Designing a minibinder against the beta subunit of protocatechuate 3,4-dioxygenase

The target was the beta subunit of protocatechuate 3,4-dioxygenase, a bacterial enzyme that opens aromatic rings. The site spanned several strands, the loops around them and the C-terminal tail.

Target sequence: MPEGDAGRRGEDPSFPPFFFPDYRSTTSRAPSRPLVEPPRTISELTGPGPALAETIEPDADLTSNAGTGIVALGERIIVTGTLRDGADDPVPNALIEIWQANAAGRYLHDEDRHDAPLDPNFTGVGRCLTDETGAYRFLSVRPGAYPWGNHPNAWRPSHVHLSIFGTSFSDRLVTQMYFPGDPLQAIDPIFNAVPDPAARDRLVARYDHQVTESDWALGFRFDVRLAGPAATPFENPETPHGRRIHAG

Starting binder, 66 residues: MSQEKLEKGAELVLDAERKSKSGAKWVSLTAVLYMIRRKTPDYSDEDILEVAKKIVKSGEFEVYEF

The predicted pose of the binder on its target:
């Protein structure tokens, strides 16, 4: 049985609603807008491909994984943390999928959002695995804040999306990591949908001098707990992203 | 790969998924492949892909790639 099922779905007041009722513009920030590409079938998978390679050595360096040979623009960051279950035990070998805007606040596939430029050297997507101690690490650039279309001058604070897989591929936990010192958090409806201030605070990464590599990258620590009174607030995993694979 | 090996690999993975009961509507192809590798660590890459194809063809999940 997966750890944290009851706590994740239970009556714990530190577990936020995964979606805002009637909050229409926040149902997806992933590439859930219609892709113009035709649907892909499973029969189009031929031999080992990029997805299979990610199961062995995921590409946890988002600054250079766009395939161009040029590093992404922006403030380089290192994010590290531990993944623990409801018994406070480390969760080893967990897959984490990472998703974020570029340094200007632009998502690669969010064509309806705003005028911020794309970075041709940044896809905003990566993956990492937790090790035997439950530790994970990825390298990226600090995502830009960005406007969203619900209100004039409504801006989302900087954030990184994490999809965390436990012992099964259908049990995906989704959360957003925020950054310390960002004044936009006080007015962000998504961040503030978490009713418990202590739980909201757990969504904010901690700057960590030990993780920081001077003159190169600022280090942040973001620990994730799957269940219990200190559980990380999670979103509804119904948010689609990526291109569908059909049986054919 | 024999039909028996294919059936066994798919059953090992799907049994774990039935225990999960998360209710997720759609799943990552990379996550599917990763869990197959974890449950069948001695299967070759080609065999892992065939198990994934069987799982997608079962229709139990909406599968996507990143």

All structures and outcomes here were computed by a predictive model rather than measured, and real binding may differ.

At the start, the binder's first helix lay against target F169 and S170, and its second crossed target L95, R127 and F165. Its third helix reached target I42 and L45, while its two strands met the target's tail. Each new design was made from the best design so far.

The first design carried A16T+K21Y, and its predicted affinity came out behind that of the starting binder. In the first helix, threonine only grazed target T167 and S168, as alanine had. In the following loop, tyrosine brushed target R8, R9 and D171 where lysine had no lasting partner. Binder S20 gained target D171, but binder A24 lost target S170. The larger side chains apparently added little, and both edits were dropped.

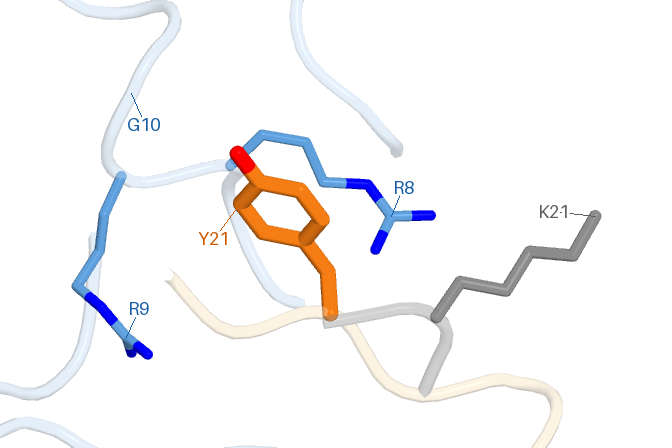
K21Y near target R8, R9 and G10, with the old side chain in gray, the new one in orange and target residues in blue. Only one of the repeated predictions is pictured each time, with dashes for its possible hydrogen bonds; the text goes by what most predictions agree on, which may be fewer bonds.

With Y64S in place, the binder was predicted to fall far short of the starting design. The tyrosine, on the second strand, had rested against target H241, R243 and R244, and with serine the binder could not be placed reliably. A broad ring can lie along histidine and arginine side chains, and serine was probably too small to replace that surface.

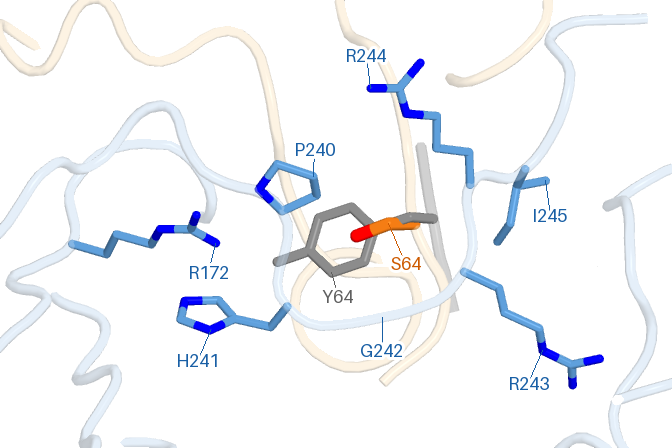
Y64S beside target R172 and the stretch from P240 to I245.

S28H+T30N+V32W seemed to diminish the modelled affinity. Histidine on the first strand kept serine's hydrogen bond to target E97 and added one to the backbone of target H241. In the second helix, asparagine kept target R127 and also reached target T55, but tryptophan lost valine's contact with target F169. The binder shifted, and its E17 lost hydrogen bonds to the backbone of target F169 and S170. Added bulk may have displaced it, although no single edit could be blamed.

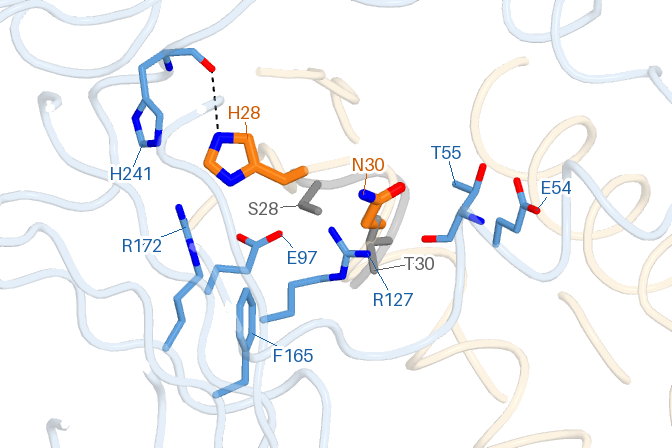
T30N and S28H among target T55, E97, R127 and H241.

The computed affinity of the W26R variant came out far behind that of the start, still the best design so far. Tryptophan on the first strand had hydrogen-bonded to the backbone of target E238 and lain against target T239, P240 and H241. Arginine left the binder without a dependable placement. It can donate hydrogen bonds too, so the missing feature was probably the broad, rigid ring.

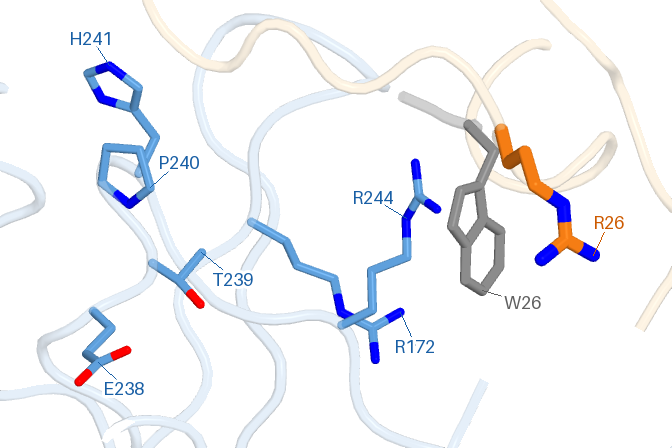
W26R with target R172, E238, T239, P240 and H241.

With G9A+K57M in place, the binder was predicted to outperform the starting design. Position 9 had no regular contact with the target as either residue. In the third helix, lysine had rested on target I42, whereas methionine just reached target A247. The binder shifted, bringing its A16 onto target F169 in place of its V13, its W26 onto target W99 and its L29 onto target I245. Alanine favors helices more than glycine does and may have steadied the first helix, but the edits were not tested apart. Both were carried forward.

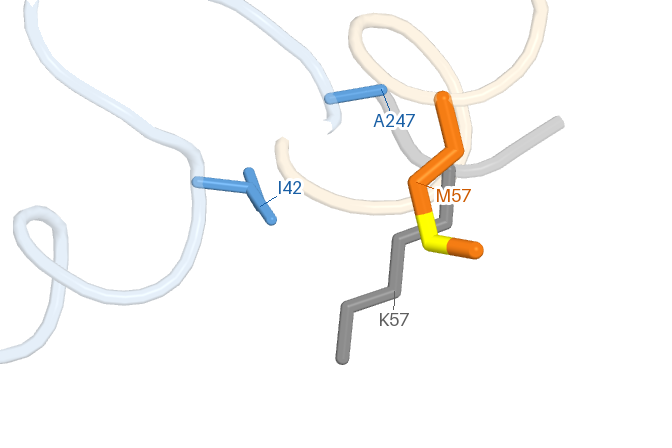
K57M with target I42 and A247.

A16Q appeared to lower predicted affinity relative to this new best design. Glutamine lay against target F169 just as alanine had. Binder F66 gained target E97, but the second helix lost contacts with target A51 and E54. A longer, polar side chain may have fitted less comfortably against the phenyl ring, and alanine stayed.

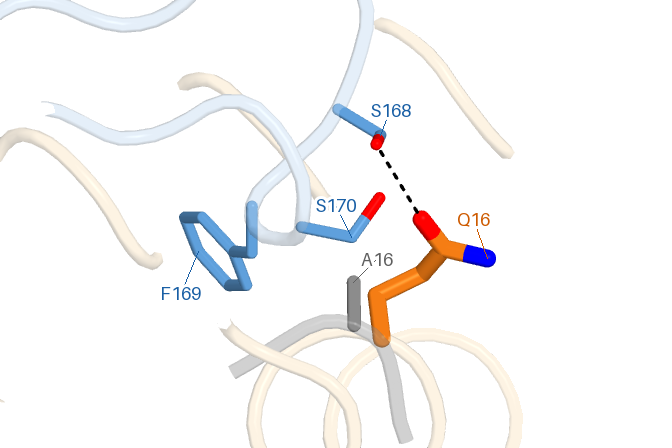
A16Q next to target S168, F169 and S170.

The expected affinity of the R38L+E65K variant, set against the best design so far, came out far behind. Arginine in the second helix had hydrogen-bonded to the backbone of target N93 and leaned on target F169, while leucine only skimmed that asparagine. Near the binder's C-terminus, glutamate had formed a salt bridge with target R40 and a backbone hydrogen bond with target R243. Lysine instead bonded to the backbone of target T46, and the binder sat differently. Both the lost hydrogen bonds and the charge reversal near arginines were plausible causes.

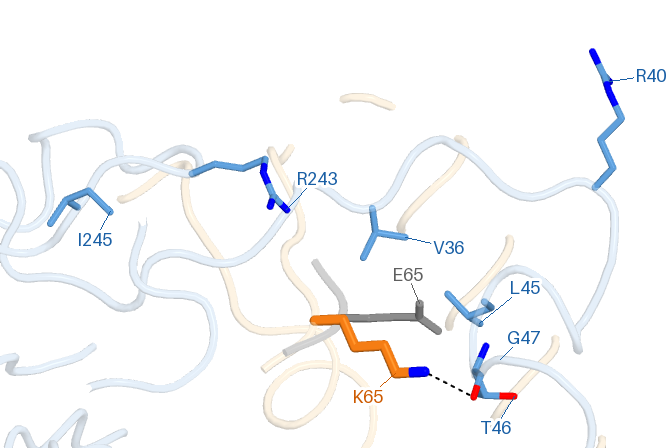
E65K with target R40, T46, R243 and I245.

With L14M+K39E+E62D in place, the binder was predicted to underperform the best design so far by a wide margin. Position 14 stayed out of the interface, and aspartate at 62 preserved the salt bridge to target R244. Glutamate at 39 kept little of lysine's contact with target F169, and the second helix lost target A51 and E54. These modest changes did not readily explain so large a drop.

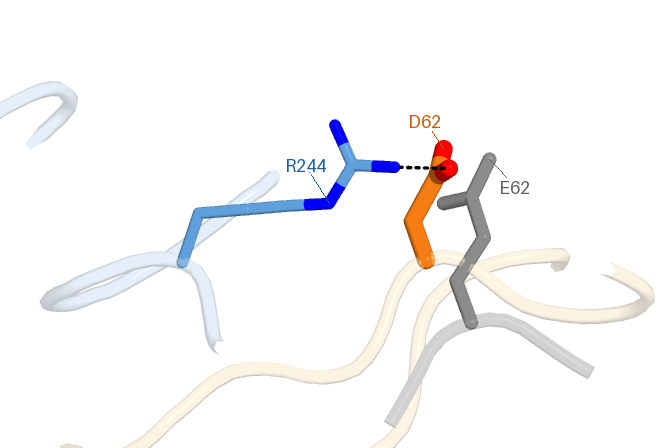
E62D beside target R244.

L33K seemed to enhance the computed affinity. Leucine in the second helix had lain against target A51 and L52, whereas lysine lay against target I56. Binder T30 gained target I56 and L95, and binder Y34 gained target F169, while binder L29 left target L45, A51 and I245. Lysine can pack with its carbon chain while keeping its charge in water, which perhaps let the helix settle better onto the target's strands. The edit was kept.

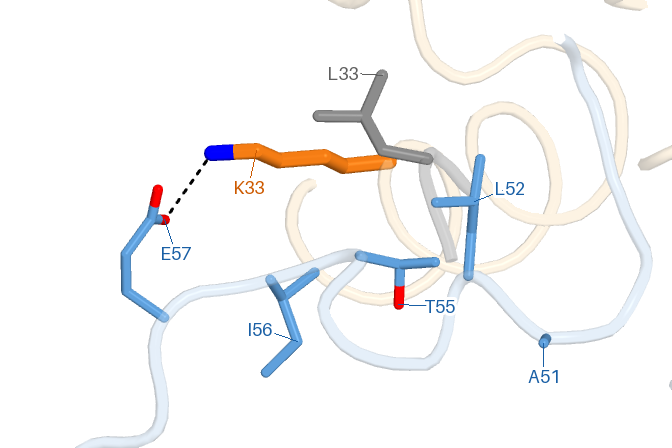
L33K among target A51, L52, T55 and I56.

The predicted affinity of the V56A variant came out about even with the best design so far. Valine in the third helix had rested on target A247, and alanine only grazed target I245, H246 and A247. Elsewhere, binder K21 and S22 gained polar contacts with target S170, D171 and R172. Either these offset the loss or the valine had contributed little. The design was not adopted.

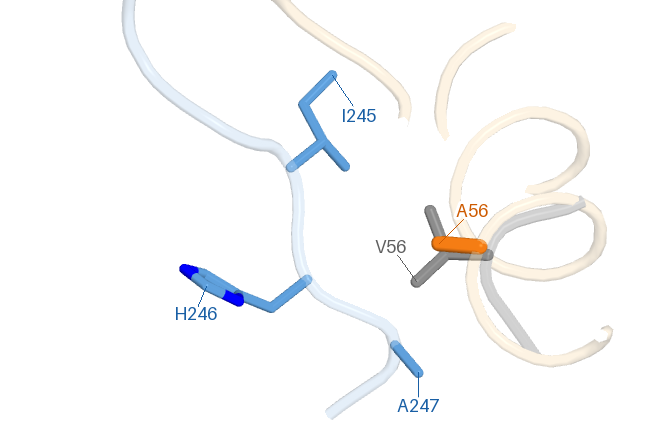
V56A near target I245, H246 and A247, with the earlier binder superimposed on the new pose.

With V27Q+R38H+F66K in place, the binder fell far below the best design so far in the prediction. Position 27 touched the target only lightly either way. Histidine at 38 kept target F169 but lost the hydrogen bond to the backbone of target N93. The terminal phenylalanine had nestled among target E97, W99, V125 and P240, with its backbone bonded to target R127, and lysine retained almost none of this. That largely nonpolar patch probably suited a ring better than a charge, though the edits were not separated.

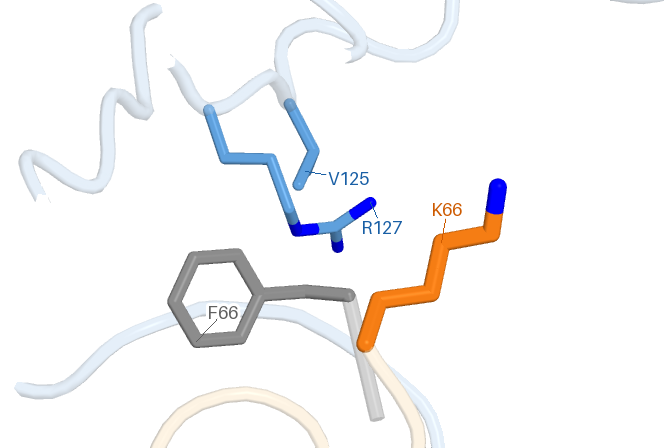
F66K near target V125 and R127, with the earlier binder superimposed on the new pose.

E17Q+I36V+V56A appeared to raise the modelled affinity. Glutamate in the first helix had formed a salt bridge with target R172. Glutamine hydrogen-bonded to that arginine and also to the backbone of target F169, as suits an amide that can both accept and donate. Position 36 had no lasting target partner before or after, and alanine at 56 again loosened contact with target A247. Since V56A alone had been about neutral, the gain probably came from the other edits or the combination. All three were carried forward.

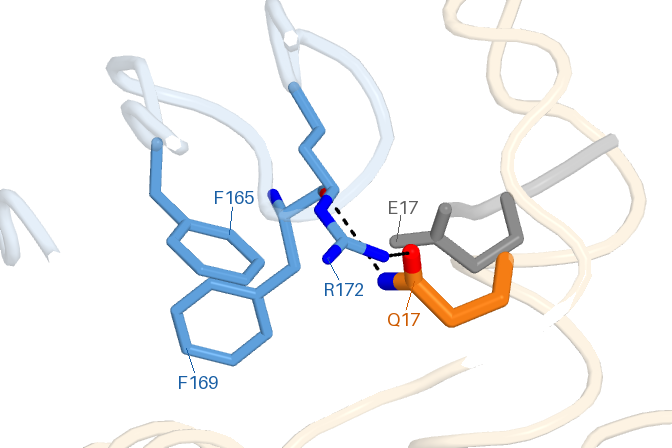
E17Q with target F165, F169 and R172.

The computed affinity of the A24S+S28Q+Y34M variant came out far behind this new best design. Serine at 24 reached target N236, and glutamine at 28 added hydrogen bonds to target S163 and R172 while keeping target E97. However, tyrosine in the second helix had touched target T55, A94, L95, L129, F165 and F169 and bonded to the backbone of target N93 and L95. Methionine, with neither ring nor hydroxyl, touched only target I56, L95 and F169. That loss probably outweighed the new contacts, although the other edits may also have hurt.

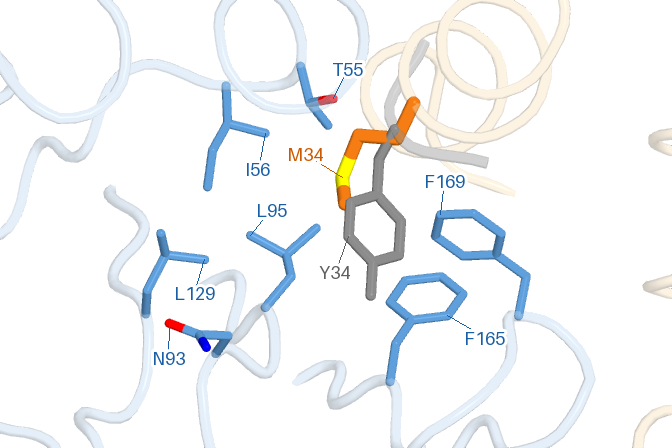
Y34M among target I56, N93, L95, L129, F165 and F169.

With A31S+R38H+K39R in place, the binder was expected to underperform the best design so far. All three edits lay in the second helix. Serine kept alanine's contact with target F165 and added a hydrogen bond to target E97. Histidine again lost the bond to the backbone of target N93, and arginine at 39 lost lysine's contact with target F169. Binder T30 also let go of target R127, suggesting a less well seated helix.

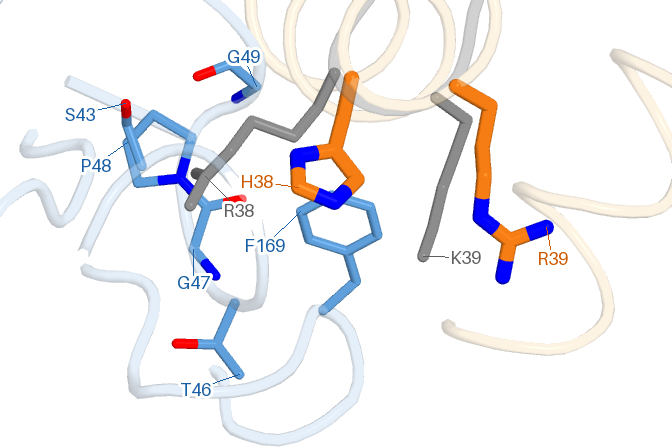
R38H and K39R near target G47, P48 and F169, with the earlier binder superimposed on the new pose.

E62M+E65D seemed to leave predicted affinity about intact. Methionine on the second strand still lay against target R244 but gave up the salt bridge, which was therefore probably dispensable. Aspartate reproduced glutamate's backbone hydrogen bond and salt bridge with target R243, along with its contact with target I245. Neither edit was adopted.

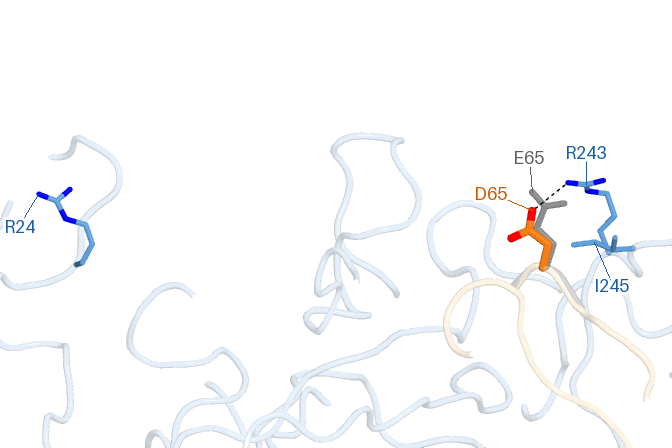
E65D with target R24, R243 and I245.

The best design overall carried G9A+E17Q+L33K+I36V+V56A+K57M. It was predicted to bind far better than the start, and its interface was modelled with confidence.

Final sequence: MSQEKLEKAAELVLDAQRKSKSGAKWVSLTAVKYMVRRKTPDYSDEDILEVAKKIAMSGEFEVYEF

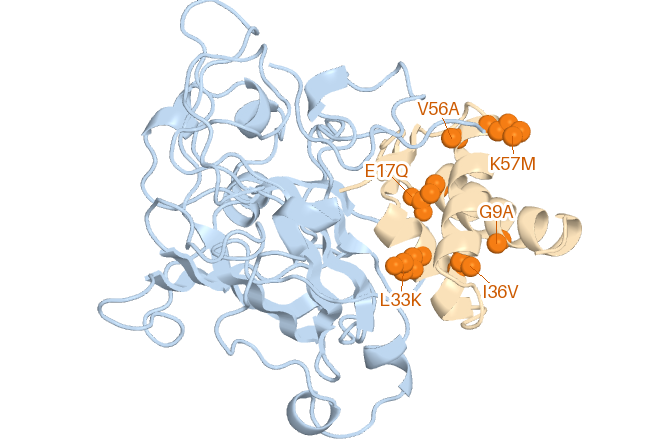
The final complex, with the target in pale blue, the binder in pale orange and the side chains that differ from the start as orange spheres.

The predictions favored a binder anchored by aromatic side chains. Single edits supported W26, which ended against target W99, T239 and P240, and Y64, against target R244. Combined edits suggested the same for Y34 among target L95, F165 and F169, and for F66 beside target W99 and V125. Around these anchors, the favored binder had a small A16 against target F169, an amide at 17 linking target F169 and R172, and lysine rather than leucine at 33 by target I56. It also kept R38 to reach the backbone of target N93 and an acidic residue at 65 near target R243, while positions 56 and 62 appeared more tolerant. The predictions argued against trading the rings for small or flexible side chains and, less certainly, against replacing R38 or K39 or reversing the charge at 65. Extra hydrogen bonds around target E97 did not rescue designs that gave up packing elsewhere.